A nanobody against a Pseudomonas aeruginosa peptide beta-hydroxylase

The starting design was a nanobody that lay across two helical stretches of its target, the aKG-HExxH-type peptide beta-hydroxylase of Pseudomonas aeruginosa. All structures and effects on binding described here were computed, and none was measured at the bench.

Target sequence: METAWPELHAQIEECVRIFGYLPDAAFRSCSAARYSGIVYLGNMDESLLDLEESIVHETGHQVLYQLGEMTRLTLPQTPLEANYVLPWSGSRRDLFGFLHAHYIYALLVKYYWRRANLDGREAAECRGRALLILSGCLKATPMLQGDANLTEQGRIIVERLAEELAELDGEIRGRVRHEREKANAEATG

Starting nanobody: QVKLEESGGGLVQAGGSLRLSCAASGSISSIFYLGWFRQAPGKEREFVADIDIDLDRPYYADSVKGRFTIYRDNYKNTVYLQMNSLKPEDTAVYYCNAFLAGGMKDYWGQGTQVTVSS

Structure prediction before any mutation:
């Protein structure tokens, strides 16, 4: 983690003070806003990449909970109906839950792409995960950009993420296409 | 796991049009990009166009942008390449390609010849 993204590693150390282990196989990692700075890890038998993903995921929750204590991202009149469908899982969320998921998955795209560029044994799997998560992020972006129930700070976050995701999309797509063309030229030679 | 069948190639005069079709079968739910490459005699295989399946978003090589249009029908497992304003430089074997993000794998069709005469 630190080698792939030193700034994220530093943020994890700042925001997360306690890792709790919950060995119930049906229980994945979670965070609770009430217990800020606490991350619960479940199912420690999963792969190293799944553990790294859980840490990044739960850190994203902690960052957003702490930000929500300082500023609002959605307007007070925001409907509580779960009207947004998450592109990654198909689960339904209200606006805040949808924005929350979008932020976290944007973090995961950035993490997996940095991890892939280390050229380790997991590089191909990290590229695949980054592509799949990125696709969901690009679907979610216009759904959030048009929402009238975002505050100014909520809109700023959505637009900043949109710019970052568009840059990543171009970079990842170009790199993947180059590698595919190189491999295909060798296969036909 | 993925099978691709191309059709629609042939001989056409410069300035003319052709439409290529590619039907995908097998493990099609795993396809991330579906599209076309081409290979002219003595050249490396090159990207032409593809569609991001989830986003329904086309992408084009600069050499074909504005002349070629890629699209899918309602079945999602068939992709078309509408080729307009064809040039002799477009002469190649055109290969349908499916890219799977899981495992970063490519699947290829057998190819269909497109010949553009002066």
């Amino acid at each position: 983690m630190e080698t792939a993204w030193p700034e994220l590693h530093a943020q994890i150390e700042e925001c997360v003070r306690i890792f709790g282990y919950l060995p119930d196989a049906a229980f994945r990692s979670c965070s609770a806003a009430r217990y800020s700075g606490i991350v619960y890890l479940g199912n420690m038998d999963e792969s190293l990449l799944d553990l790294e993903e859980s840490i990044v995921h739960e850190t994203g929750h902690q960052v957003l909970y702490q930000l929500g204590e300082m500023t609002r991202l959605t307007l007070p009149q925001t409907p509580l109906e779960a009207n947004y469908v998450l592109p990654w899982s198909g689960s339904r969320r209200d606006l805040f839950g949808f924005l929350h998921a979008h932020y976290i998955y944007a973090l995961l795209v950035k993490y997996y792409w940095r991890r892939a560029n280390l050229d380790g044994r997991e590089a191909a799997e990290c590229r695949g995960r980054a592509l799949l998560i990125l696709s969901g992020c690009l679907k979610a972006t216009p759904m959030l950009q048009g929402d009238a129930n975002l505050t100014e700070q909520g809109r700023i976050i959505v637009e900043r993420l949109a710019e970052e995701l568009a840059e990543l999309d171009g970079e990842i797509r170009g790199r993947v296409r180059h590698e595919r063309e190189k491999a295909n030229a060798e296969a036909t030679g | 796991q993925v099978k691709l069948e191309e059709s629609g190639g042939g001989l056409v005069q410069a300035g003319g049009s052709l439409r290529l079709s590619c039907a995908a079968s097998g493990s099609i739910s795993s396809i991330f990009y579906l599209g076309w490459f081409r290979q002219a005699p003595g050249k490396e295989r090159e990207f032409v166009a593809d569609i991001d399946i989830d986003l329904d978003r086309p992408y084009y090589a600069d050499s074909v942008k504005g002349r070629f249009t890629i699209y899918r029908d309602n079945y999602k497992n068939t992709v078309y390449l509408q080729m307009n304003s064809l040039k002799p430089e477009d002469t190649a074997v055109y290969y349908c390609n499916a890219f799977l993000a899981g495992g970063m794998k490519d699947y290829w069709g057998q190819g269909t010849q497109v010949t553009v005469s002066s």

Numbering runs sequentially along each chain, with no antibody scheme. One target stretch offered a largely hydrophobic surface around Leu131, Leu132 and Leu138, met by the binder's Phe32 (CDR1), Leu55 (CDR2) and Ala101 (CDR3). The other presented Arg173, Arg177 and Arg180, met by binder residues including Tyr33, Asp50, Tyr59, Asn97 and Asp106. The binder's Phe99 reached between the two. Each trial changed the incumbent, the best design up to that point, and was judged against it.

The first trial, Y33R in CDR1, was predicted to be strongly deleterious. Tyr33 had lain against the target's Arg173 and hydrogen bonded to it, whereas the variant could not be placed with confidence. Another positive charge facing an arginine-rich helix was probably repelled.

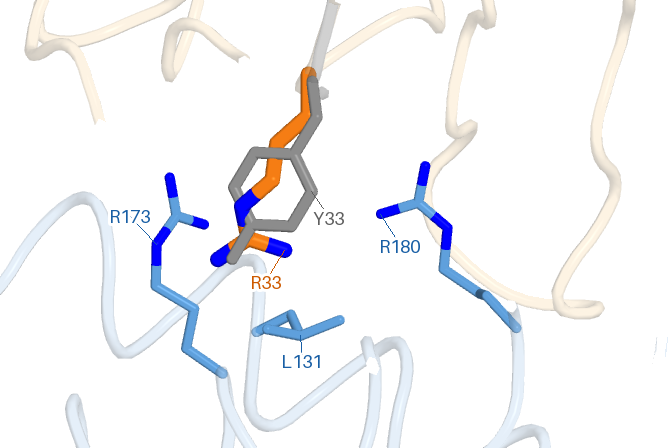
Y33R laid onto the incumbent's pose near target Leu131, Arg173 and Arg180, with the old side chain gray, the new one orange and target residues blue. Only one of the repeated predictions is pictured each time, with dashes for its possible hydrogen bonds; only those that persist from model to model count as bonds in the text.

L55W, in CDR2, scored far below the incumbent. The leucine had rested against the target's Leu138 and Lys139, and with tryptophan no reliable binding mode emerged. The indole may not have fitted the space that leucine filled.

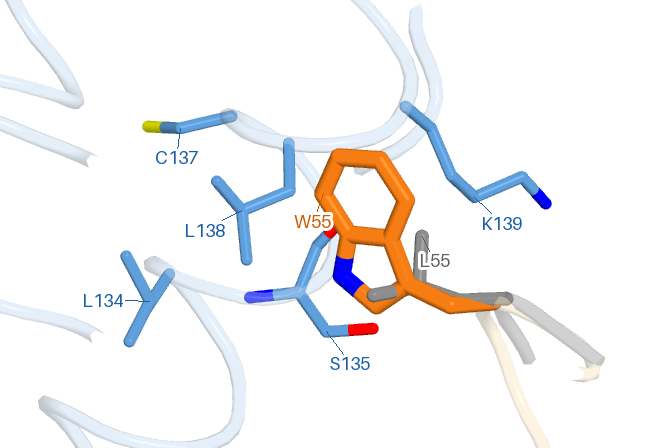
L55W laid onto the incumbent's pose, with target Leu134, Ser135, Cys137, Leu138 and Lys139.

Trial 3, G102R in CDR3, was predicted to be beneficial and was carried forward. The glycine had made no lasting contact, and the arginine only grazed the target's Leu132, while framework Glu44 lost touch with the target's Ala185. These contacts hardly explain the gain, though replacing glycine may have steadied the loop.

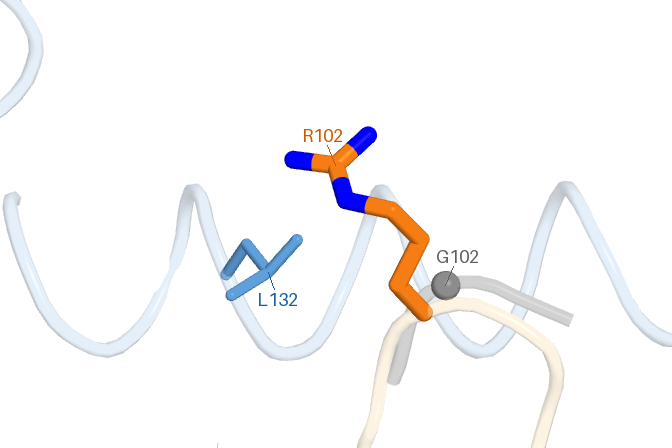
G102R beside target Leu132.

Y59V in CDR2 together with F99Q in CDR3 scored far below the new incumbent. Tyr59 had leaned on the target's Arg173 and Arg177, and Phe99 on Leu131, Val176 and Arg180. With both rings gone, the model found no convincing complex. Lost packing was a likely cause, but the trial could not divide the blame.

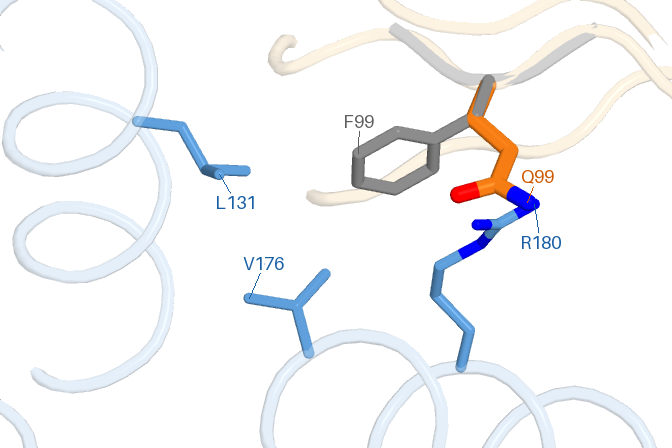
F99Q laid onto the incumbent's pose, with target Leu131, Val176 and Arg180.

Trial 5 paired Y59V with D106T in CDR3 and was predicted to be strongly deleterious. Valine still reached the target's Arg173 but not Arg177, and threonine merely brushed Arg180, where aspartate had formed a salt bridge. The binder's Asp50 also lost a salt bridge to Arg177, and its Met104 left Val176. New framework contacts from Phe37 and Phe47 apparently could not make up for the lost charge pairing and packing.

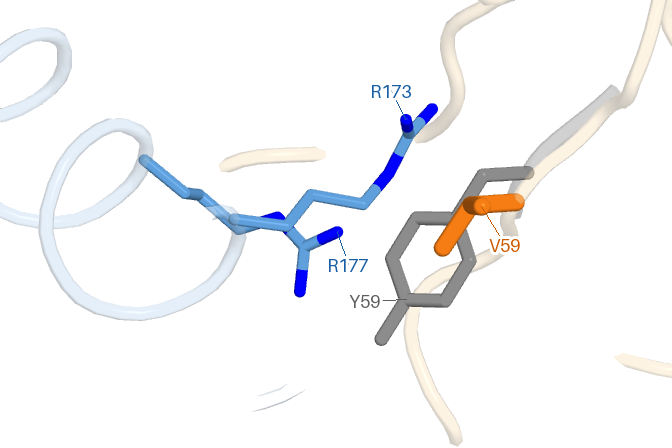
Y59V with target Arg173 and Arg177.

D54Y and R57Y, both in CDR2, together scored below the incumbent. Asp54 had only skimmed the target's Ser135 and Lys139, and tyrosine settled against Leu132 and Ser135. Arg57 had formed a salt bridge with the target's Asp169 while sitting near the like charge of Arg173; its replacement held no steady contact. The binder's Ala101 also slipped off Leu131. Either change could have been responsible.

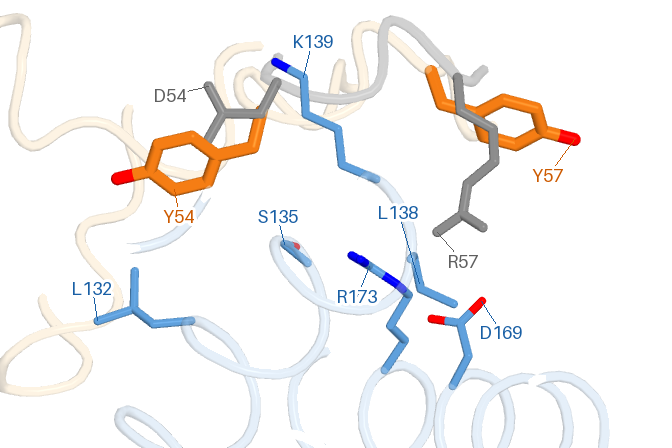
D54Y and R57Y with target Leu132, Ser135, Leu138, Lys139, Asp169 and Arg173.

In trial 7, Y33E with P58L in CDR2 was predicted to be deleterious. Glutamate traded the tyrosine's packing against the target's Arg173 for salt bridges to Arg173, Arg177 and Arg180, and position 58 stayed out of contact. Charge complementarity was thus not enough. The ring may have been worth more than exposed salt bridges, or losing the proline may have unsettled the backbone.

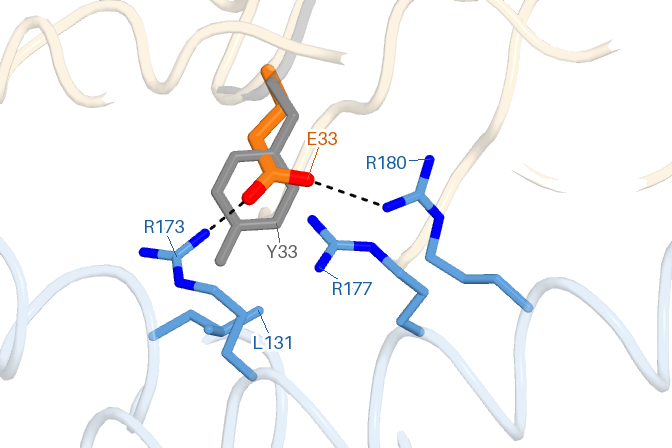
Y33E with target Leu131, Arg173, Arg177 and Arg180.

L55I scored far below the incumbent. Leucine had been in contact with the target's Leu138, and its isomer left the complex without a dependable pose. Since a same-sized residue fared as poorly as tryptophan, shape seemed to matter here, with isoleucine's branch close to the backbone perhaps hindering the fit.

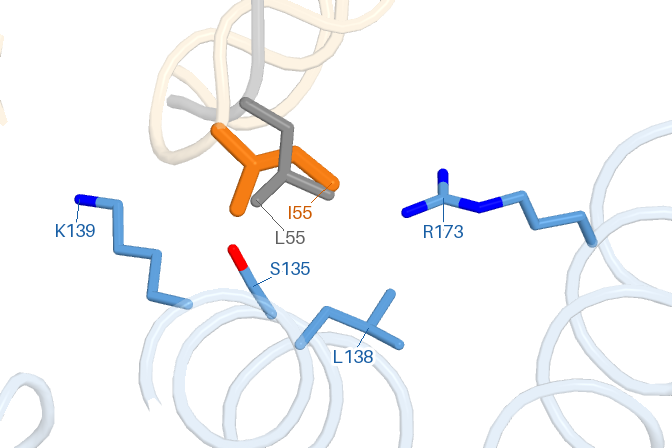
L55I laid onto the incumbent's pose, with target Ser135, Leu138, Lys139 and Arg173.

R57H combined with L100I in CDR3 was predicted to be beneficial, and both changes were kept. Histidine gave up the salt bridge to the target's Asp169 and shed the repulsion from Arg173, while neither residue at position 100 held a contact. Elsewhere the binder's Tyr33 gained packing against Arg177, and Met104 against Gly128. Relief of repulsion may have helped, but R57Y had removed the same charge in a pair that lost, and neither change here was tested alone.

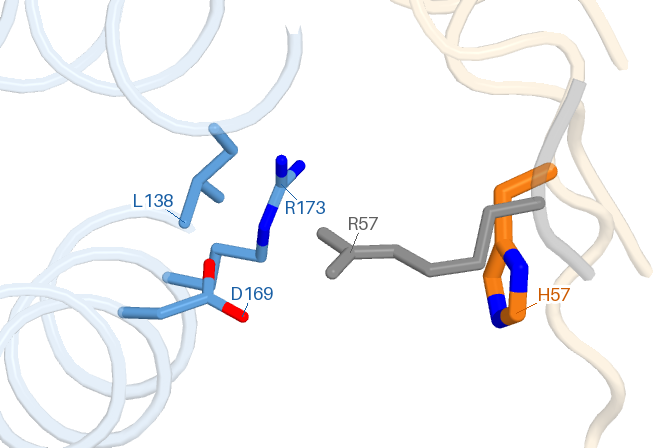
R57H with target Leu138, Asp169 and Arg173.

Trial 10, Y59A, scored below this incumbent. Tyrosine had both hydrogen bonded to the target's Arg173 and lain against it, whereas alanine just brushed Arg177. The binder's Asp50 picked up a salt bridge to Arg180 without rescuing the design. This single change suggested that the tyrosine mattered in its own right, consistent with both trials containing Y59V.

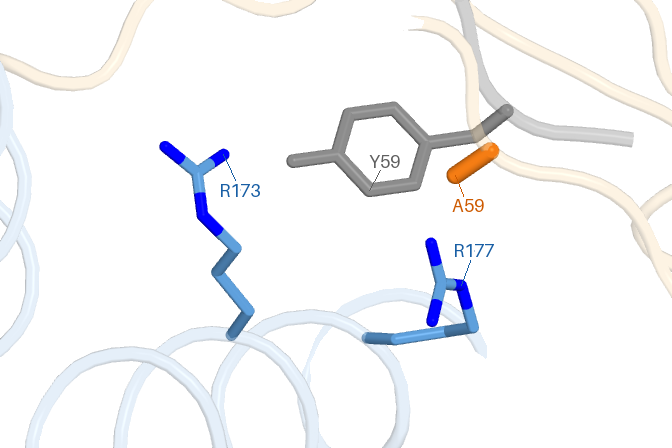
Y59A with target Arg173 and Arg177.

The predicted effect of I28V, in CDR1, was deleterious. Neither side chain held a contact with the target, and framework Phe47 actually gained one with Arg177. The contacts did not explain the loss; an effect on the loop's own packing was possible.

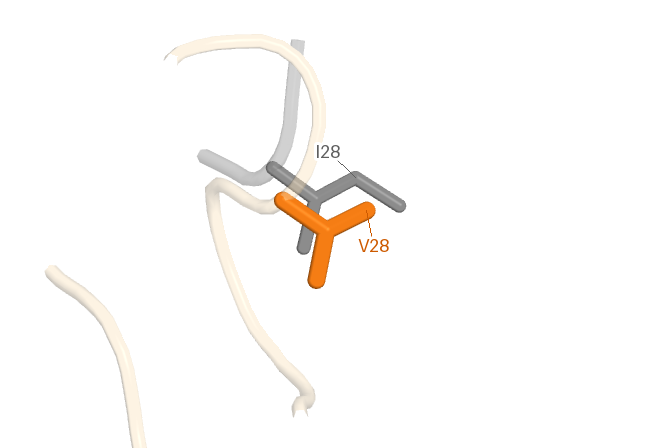
I28V, with no target residue close enough to be drawn.

A101N, in CDR3, scored far below the incumbent. Alanine had nestled against the target's Gly128 and Leu131, and the variant had no trustworthy placement. A helical glycine lets a partner come very close, so the larger, polar asparagine probably lacked both room and hydrogen-bonding partners.

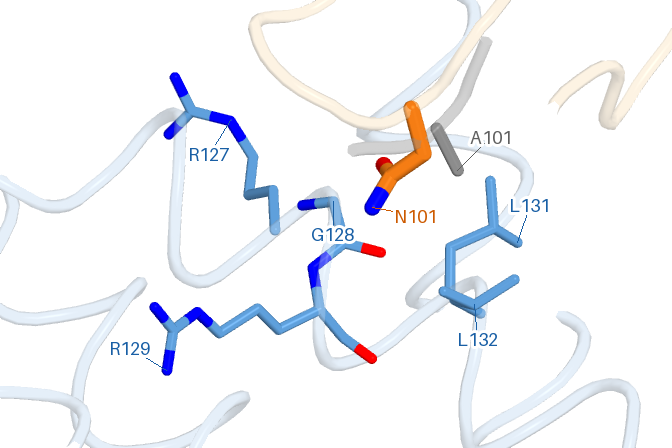
A101N laid onto the incumbent's pose, with target Arg127, Gly128, Arg129, Leu131 and Leu132.

Trial 13 joined L55F to N97P, at the base of CDR3, and was predicted to be strongly deleterious. Leu55 had touched the target's Leu138 and Lys139, and Asn97 had hydrogen bonded to Arg180. The variant could not be docked convincingly. Phenylalanine may have fitted poorly, like the earlier replacements of Leu55, but proline could also have done the damage by removing the hydrogen bond and distorting the strand.

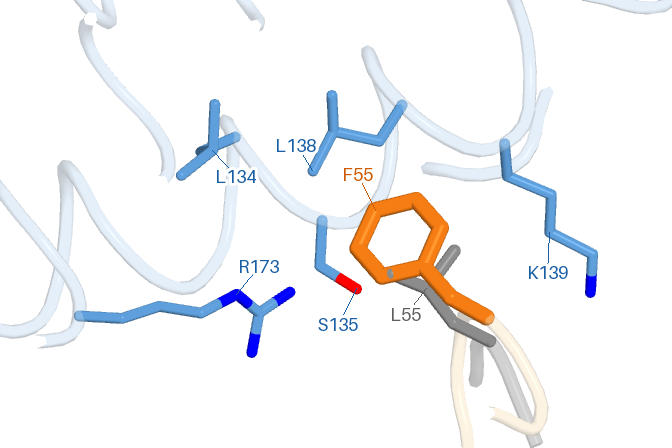
L55F laid onto the incumbent's pose, with target Leu134, Ser135, Leu138, Lys139 and Arg173.

F99V scored far below the incumbent. The ring had rested on the target's Val176 and Arg180, and with valine the pose became uncertain. Hydrophobicity alone seemed insufficient, and the ring's reach and flat face were probably needed, in keeping with the trial containing F99Q.

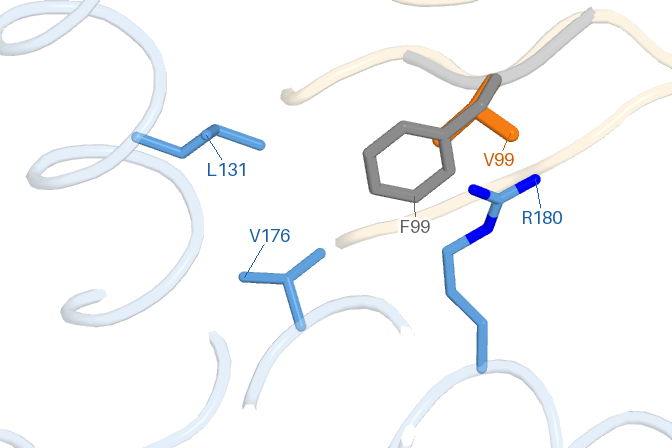
F99V laid onto the incumbent's pose, with target Leu131, Val176 and Arg180.

D54I was predicted to be beneficial and was retained. Where aspartate had hardly engaged the target, isoleucine lay against Ser135 and made a backbone hydrogen bond to Lys139. The binder's Asp52 gained a hydrogen bond to Ser135, Leu55 packed against the same serine, and Arg102 came to rest on the target's Arg129. A compact hydrophobic residue seemed to seat CDR2 more closely on the helix. Tyrosine had also added packing here, but R57Y had obscured its effect.

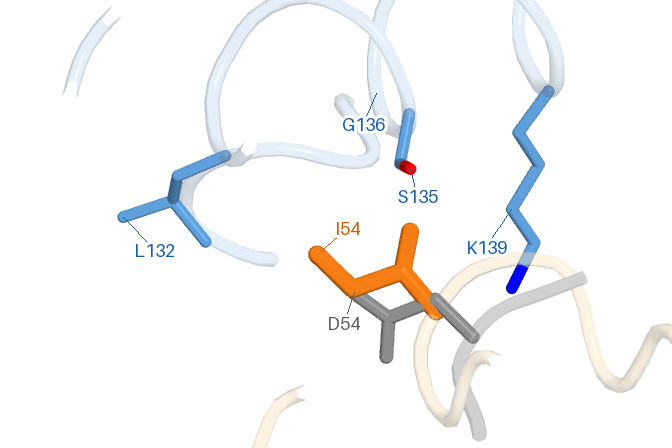
D54I with target Leu132, Ser135, Gly136 and Lys139.

The best design overall carried D54I, R57H, L100I and G102R. It scored far above the start, and its interface was predicted with confidence.

Final nanobody: QVKLEESGGGLVQAGGSLRLSCAASGSISSIFYLGWFRQAPGKEREFVADIDIILDHPYYADSVKGRFTIYRDNYKNTVYLQMNSLKPEDTAVYYCNAFIARGMKDYWGQGTQVTVSS

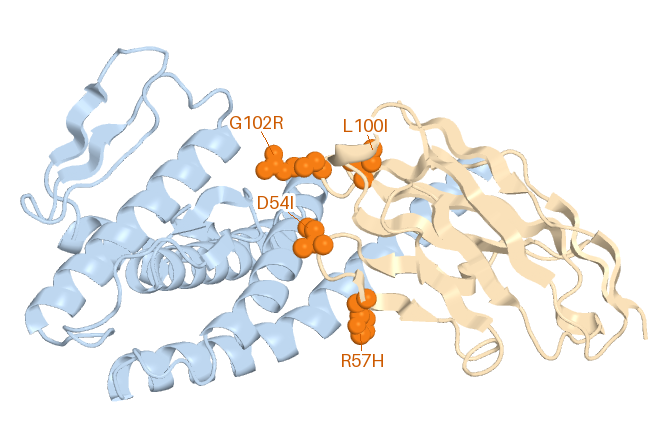
The whole final complex, with the target pale blue, the binder pale orange and side chains that differ from the start as orange spheres.

Against the target's arginine-rich helix, the predictions favored aromatic side chains supported by polar ones: binder Tyr33 and Tyr59 hydrogen bonding to Arg173, and Phe99 covering Val176 and Arg180. The binder's Asp50, Asp52 and Asp106 paired with Arg177, Arg173 and Arg180 respectively, and Asn97 hydrogen bonded to Arg180, although none of these was changed alone. Against the other helix, the predictions favored closely fitting hydrophobic residues: binder Ile54 at Ser135, leucine specifically at 55 beside Leu138, and a small alanine at 101 over Gly128, with the untested Phe32 covering Leu131 and Leu132. At the margins they preferred arginine to glycine at 102, isoleucine to valine at 28, and His57 and Ile100 as a pair.

The predictions argued against a positive charge at binder position 33, shrinking the rings at 59 or 99, reshaping Leu55 and putting a larger polar residue at 101. Extra salt bridges to the target's arginines did not rescue designs that had given up an interface tyrosine.